# Designing a minibinder for a Rho-binding antiterminator

The target is the Rho-binding antiterminator from Cytophagales, possibly one domain of it.

Target sequence: MLTPFETKIHECLISKRYSKITYFNEYQEFHSVDALIKSIGNHEDSDTIILSTGDEIRLEKVISINGQYAENYKHIEDFTCDC

Starting binder: SPEVDVDIEERGSIVTMTVTIRARGREYTIILEMLRRRYPGNPKNESYSMLSLNMGGARAAVRRYKREVAREMRRALRRRGLQPLAVLLAVLNQ

Predicted structure:
């Protein structure tokens, strides 16, 4: 069963449309990119996404896609609302 | 309610945010310094590295007034076209 965030990733992969993706890299630098998700990979038994930028990002380090937050980062979503 | 002021200074790629919280007769000053870089082939793509964070004893005040601090930081960052998420993550996760 896919989580809502995993469903979002698969939608982006199938649609082949650029998405606003935010993530932390392995050095804990924050990145905000407009990129395609090219494929889903695996690294050391963790799922990853491969971006059109050439970067491979572990799913647990992905913060948001088009404003939809990963479960690991839902606690922050409440403070980024424009309401 | 607290008075929260946010000042942002940009000097080249260095972004310095100073947050002042005044509440209940006390004043706290948070200083966050980040390196903002843009990707060479696509300037819409960017990264932020935290160079330093001095909470100035403000951790309890930030927890108490989290919504007000986040709101004022977000407003200040958006006025300058900066990514508020990077800063909000740095400050609010302390």

All structures and binding effects here are computed predictions, not experimental findings.

## 1. L89→T

What does L89→T do to binding strength? It is predicted to decrease. L89, in the binder's second helix, packs against target F24 and I76. Threonine still reaches both, but being shorter and partly polar, it probably fills this hydrophobic site less well. Leucine stays.

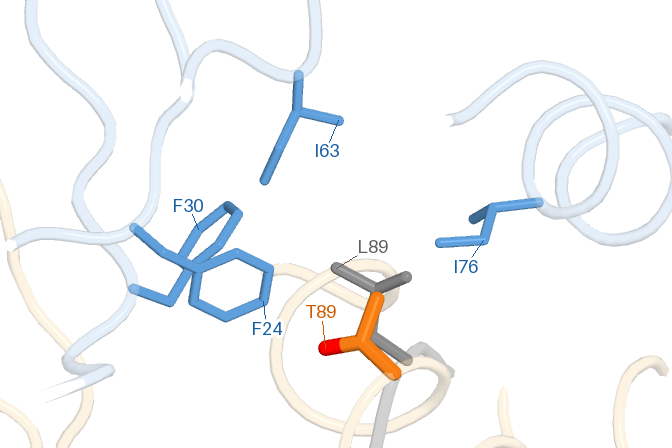
L89→T near target F24, F30, I63 and I76, with the old side chain gray, the new one orange and target residues blue. The close-ups each come from a single predicted structure, whose polar contacts are dashed; the text goes by what most predictions agree on, which may be fewer bonds.

## 2. L85→N/A86→G/L89→W

Can we order L85→N/A86→G/L89→W without worrying about losing binding? No, predicted binding drops sharply. In the second helix, N85 still meets target F30 but trades leucine's packing on target Y69 for a hydrogen bond. G86 only grazes F30, where alanine packed. W89 keeps target F24 and I76, adds Y73 and hydrogen-bonds to H75, as does binder N93.

New contacts need not mean a better fit. A polar group, a flexible glycine and a bulky ring may together disturb this hydrophobic face, though we cannot single one out. None is kept.

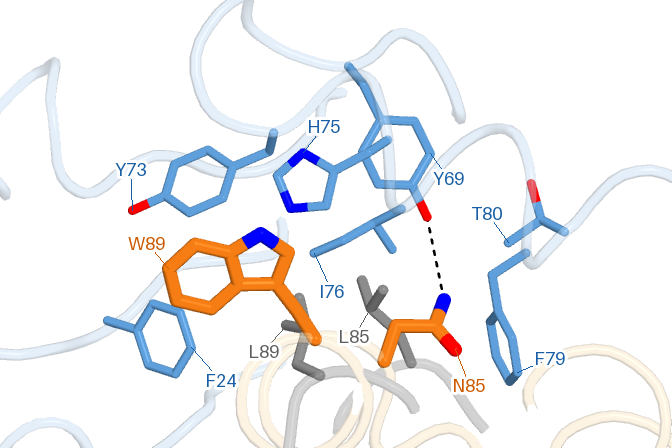
L85→N and L89→W among target F24, Y69, Y73, H75, I76, F79 and T80.

## 3. I31→T

Is I31→T better, worse or the same as the best design so far? About the same in predicted binding. Neither side chain makes steady target contact from this spot in the binder's third strand, so we keep isoleucine.

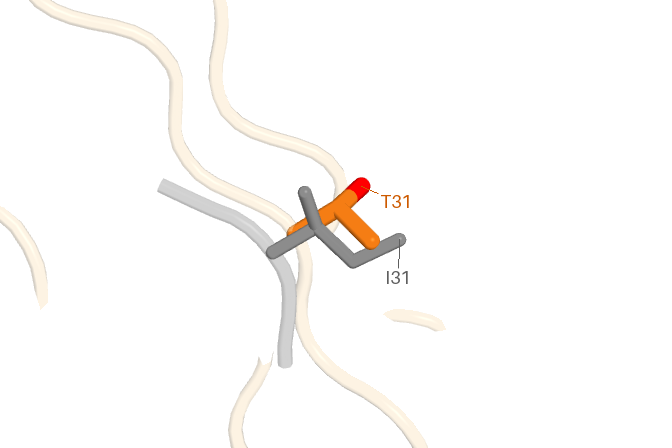
I31→T, with no target residue close enough to draw.

## 4. Y48→K

If you tried Y48→K, what would you anticipate? A steep predicted decline. Y48, in the binder's fourth strand, pairs its backbone with target F30 and packs against that residue. With lysine, the binder has no reliable placement on the target. A flexible, charged chain is probably a poor substitute for a ring beside phenylalanine. Tyrosine stays.

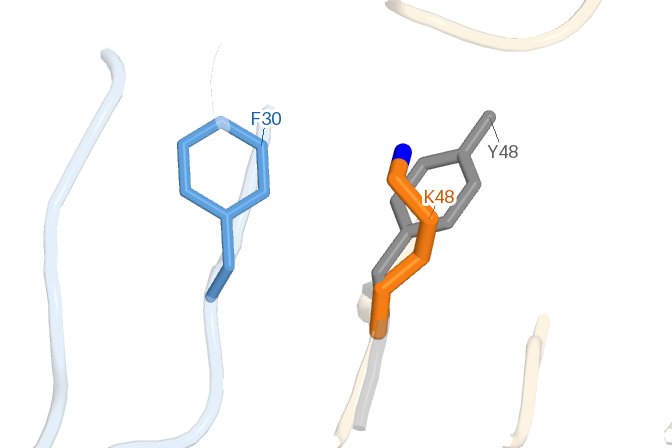
Y48→K beside target F30.

## 5. Y48→F/K66→E/L92→Y

Does Y48→F/K66→E/L92→Y improve binding? No, the prediction is roughly neutral. F48 preserves both the backbone bond and the packing with target F30, suggesting that the ring matters more than the hydroxyl. In the first helix, E66 rests on target F79 as lysine did. In the second, Y92 loses leucine's contact with F79 and just brushes target Q28.

The binder also shifts. Its M73 and P84 reach target F79 and F30, and its R74 moves a backbone bond from target F79 to D78. Binder L85 leaves F30, and binder R78 loses its salt bridge to target D82. These exchanges may cancel out, and we keep the starting design.

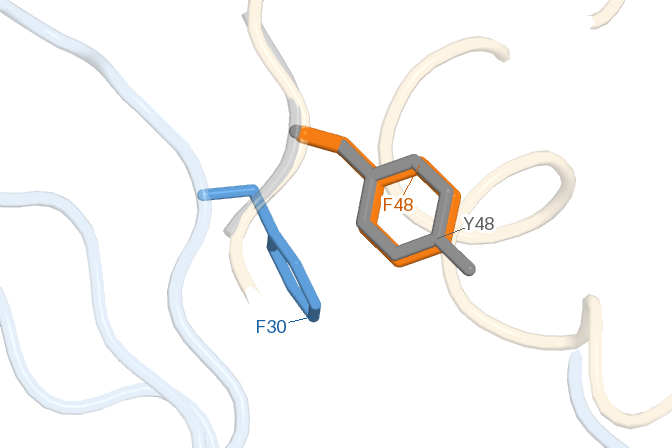
Y48→F beside target F30.

## 6. E72→H

What impact does E72→H have on binding strength? Essentially none is predicted. Position 72 is in the binder's first helix, but neither residue engages the target steadily. Glutamate stays.

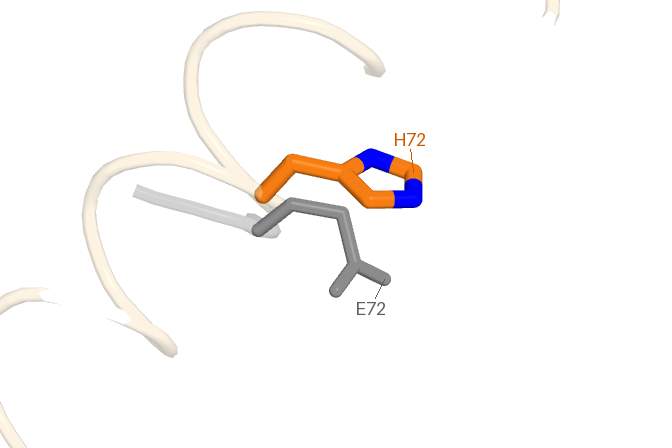
E72→H, with no target residue within drawing range.

## 7. K66→A/R78→F/A86→G

Can we order K66→A/R78→F/A86→G without risking binding? Yes, predicted binding holds steady. A66 still packs on target F79, so lysine's charge seems unnecessary. F78 gives up the salt bridge to target D82, G86 only skims target F30, and binder Y39 gains packing on target T53.

In this combination the salt bridge is dispensable, and glycine at 86 looks less likely to explain mutant 2 alone. We carry nothing forward.

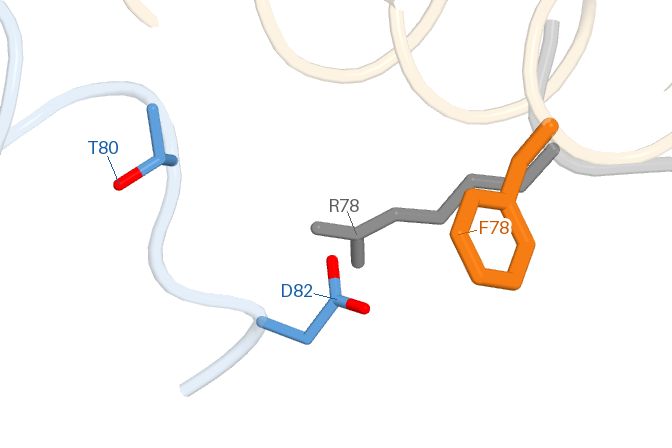
R78→F near target T80 and D82.

## 8. L85→V

Is L85→V better, worse or the same for binding? The same, by prediction. Valine keeps leucine's contact with target F30 but loses Y69, while binder L88 picks up target F79. A smaller hydrophobic residue seems adequate here, but offers no advantage, so leucine stays.

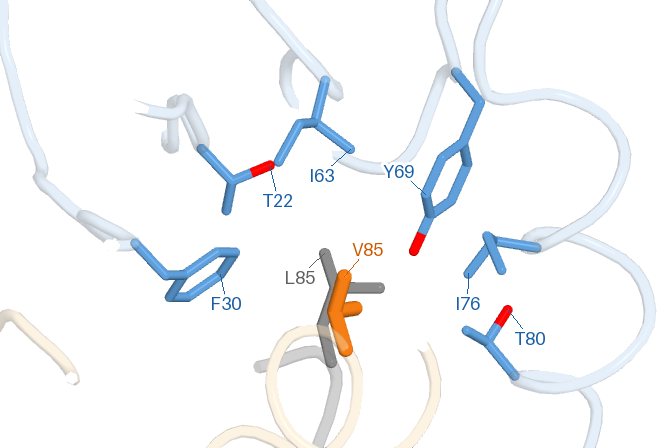
L85→V among target T22, F30, I63, Y69, I76 and T80.

## 9. Q83→N

What would you anticipate from Q83→N? An improvement in predicted binding. In the loop before the binder's second helix, glutamine only brushes target K20, F30 and S32. Asparagine, one carbon shorter, packs on F30. Binder R74 and L89 gain packing on target C81 and Y73, respectively, and binder N93 hydrogen-bonds to target H75.

The shorter side chain may let the helices settle more closely. This becomes the best design so far.

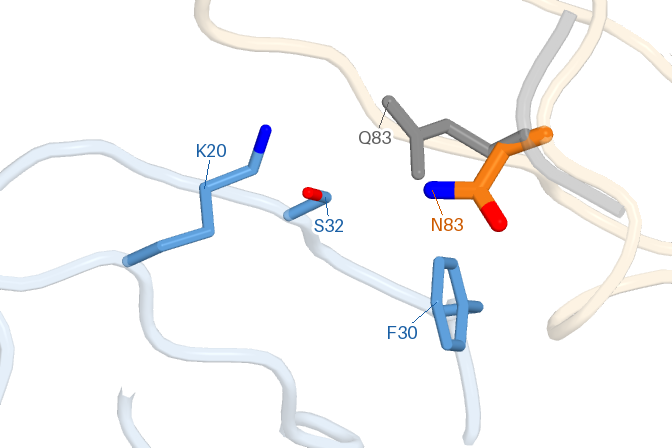
Q83→N near target K20, F30 and S32.

## 10. N42→D

Does N42→D improve binding? No, it makes predicted binding much worse. Neither residue in this binder loop holds a target contact. Binder R74 and L89 lose their newly gained packing, while binder R67 reaches target F79 and binder N83 bonds to target S32.

These shifts hardly explain so large a drop. The negative charge might disturb the loop or be unwelcome near an acidic target. Asparagine stays.

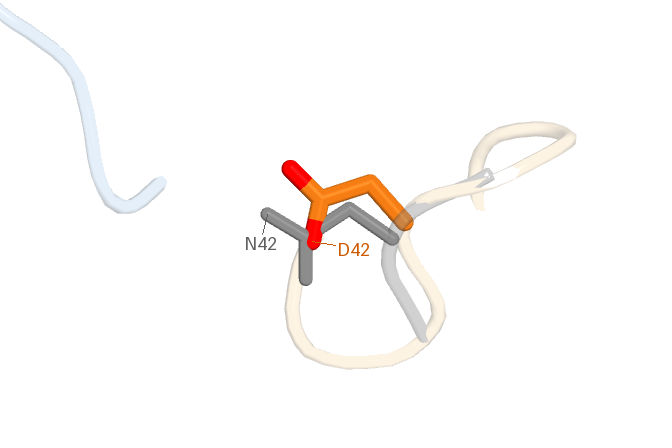
N42→D, with no target residue near enough to show.

## 11. D5→R

How does D5→R affect binding strength? It is predicted to stay about level. The charge reverses in the binder's first strand, but neither residue has a steady target partner. We keep aspartate.

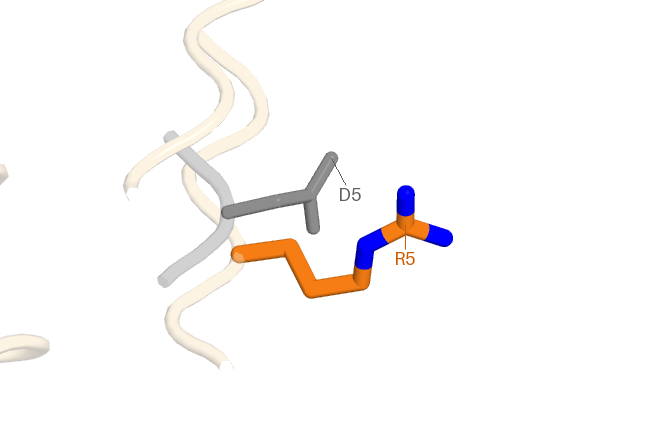
D5→R, with no target residue close enough to appear.

## 12. K44→L/S49→P/K66→F

Can we order K44→L/S49→P/K66→F without losing binding? No, predicted binding falls steeply, and no convincing bound arrangement emerges. Beforehand, the binder's loop residue K44 grazes target S32, S49 hydrogen-bonds to target E29, and K66 packs on target F79.

Proline is a plausible culprit, since it lacks a backbone NH and could distort the strand that pairs with the target. Its effect is not isolated, however, and all three changes are dropped.

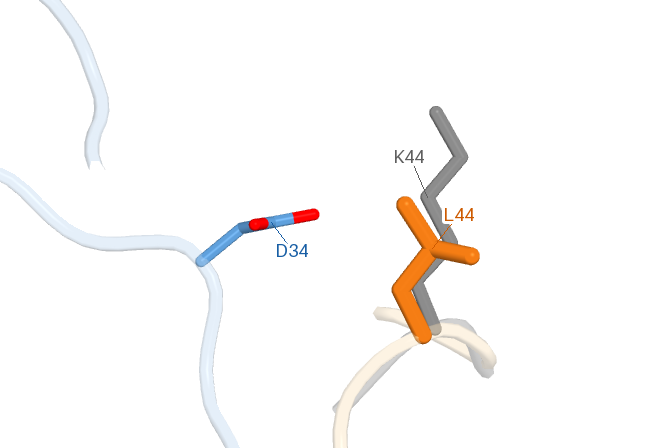
K44→L near target D34.

## 13. E3→R/I8→V/Y28→H

Is E3→R/I8→V/Y28→H better, worse or the same as the best design so far? Better, in predicted binding. These positions in the binder's first and third strands make no steady target contact, before or after. Elsewhere, binder R74 gains packing on target F79 and binder L88 on target I76, while binder N83 leaves target F30.

The effect is presumably indirect, perhaps through fold or charge, and no single change earns the credit. We carry all three forward.

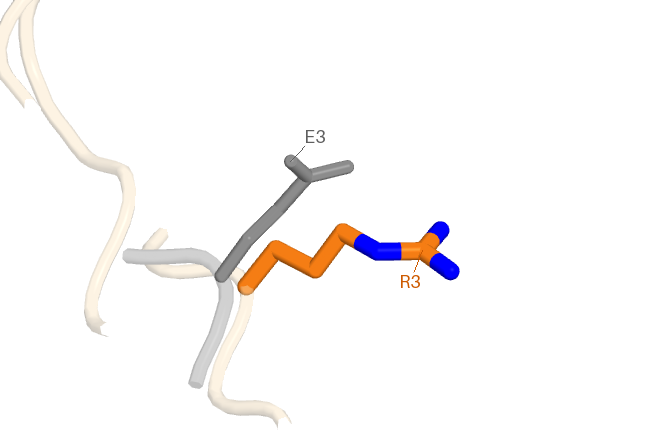
E3→R, with no target residue in drawing range.

## 14. V87→F

If you tried V87→F, what would you expect? A gain in predicted binding. Neither residue steadily touches the target from this position in the binder's second helix, but binder N83 regains its packing on target F30. The larger ring may help position the helix, although the contacts leave the cause open. This is now the best design so far.

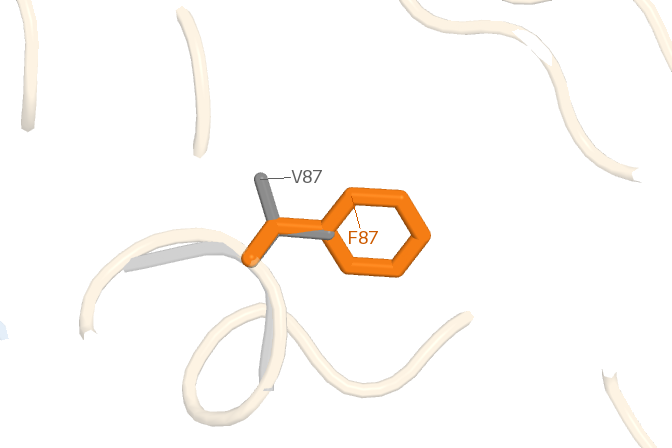
V87→F, with no target residue close enough to show.

## 15. R74→K

Does R74→K improve binding? No, predicted binding weakens. From the binder's first helix, R74 hydrogen-bonds to the backbone of target F79 and C81, packs on F79, T80 and D82, and forms a salt bridge with D82. Lysine keeps only the F79 backbone bond. Binder R78 also loses its bond to the target's T80 backbone, and binder L85 and L88 lose target I76.

Charge alone seems insufficient: arginine's broad guanidinium group can serve several partners at once. It stays.

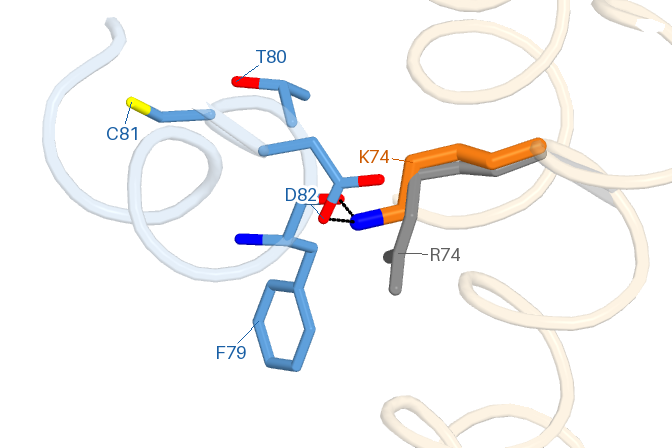
R74→K beside target F79, T80, C81 and D82.

## 16. S49→A

What is the impact of S49→A on binding strength? It is predicted to be about unchanged. In the binder's fourth strand, alanine replaces serine's hydrogen bond to target E29 with packing. Binder K44 gains contact with target D34, and binder Y39 loses its hydrogen bond to target H31. The hydroxyl at 49 appears optional, but with nothing gained, serine stays.

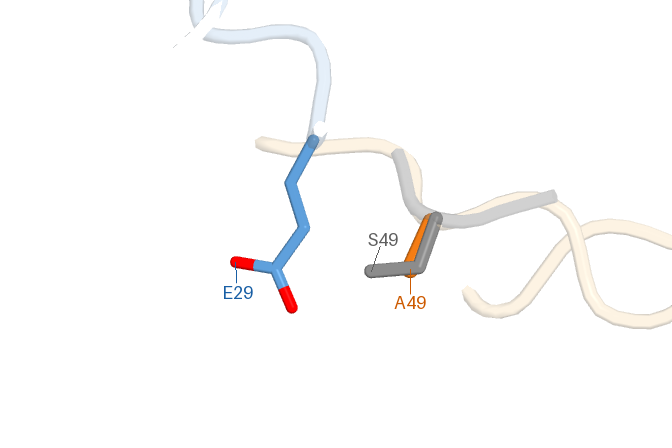
S49→A beside target E29.

## What this target wants

The best design overall is mutant 14, which carries E3→R/I8→V/Y28→H/Q83→N/V87→F. It is predicted to bind far better than the start, with a confidently modelled interface.

Final binder: SPRVDVDVEERGSIVTMTVTIRARGREHTIILEMLRRRYPGNPKNESYSMLSLNMGGARAAVRRYKREVAREMRRALRRRGLNPLAFLLAVLNQ

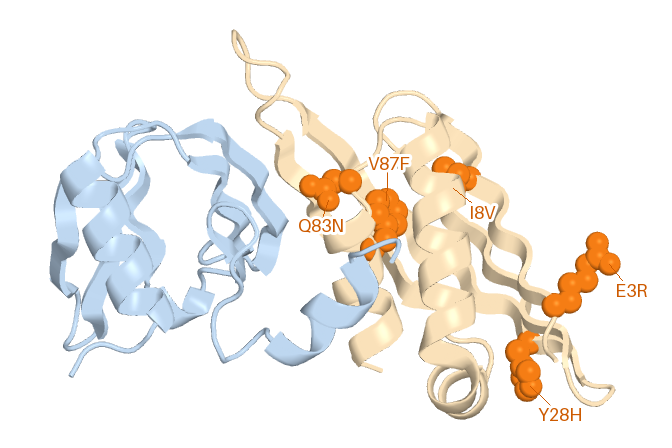
The final complex, with the target pale blue, the binder pale orange and side chains that differ from the start as orange spheres.

The predictions favor a binder strand whose E46 and Y48 pair backbones with target S32 and F30, supported by binder Y39, N45 and S47 along target H31 to D34. Position 48 suits an aromatic ring, and 49 accepts serine or alanine.

They also favor a hydrophobic second helix, with binder L85, A86, L88, L89 and L92 covering the patch around target F24, F30, I76 and F79. Leucine is preferred at 89, while 85 tolerates valine. On the first helix, arginine at 74 anchors the target's F79 to D82 stretch, whereas 66 and 78 seem more forgiving. Asparagine at 83 and phenylalanine at 87 both help, the latter without steady target contact.

The predictions argue against lysine at binder positions 48 and 74, threonine at 89 and aspartate at 42. Proline at 49, asparagine at 85 and tryptophan at 89 also deserve caution, though each appears only alongside other changes.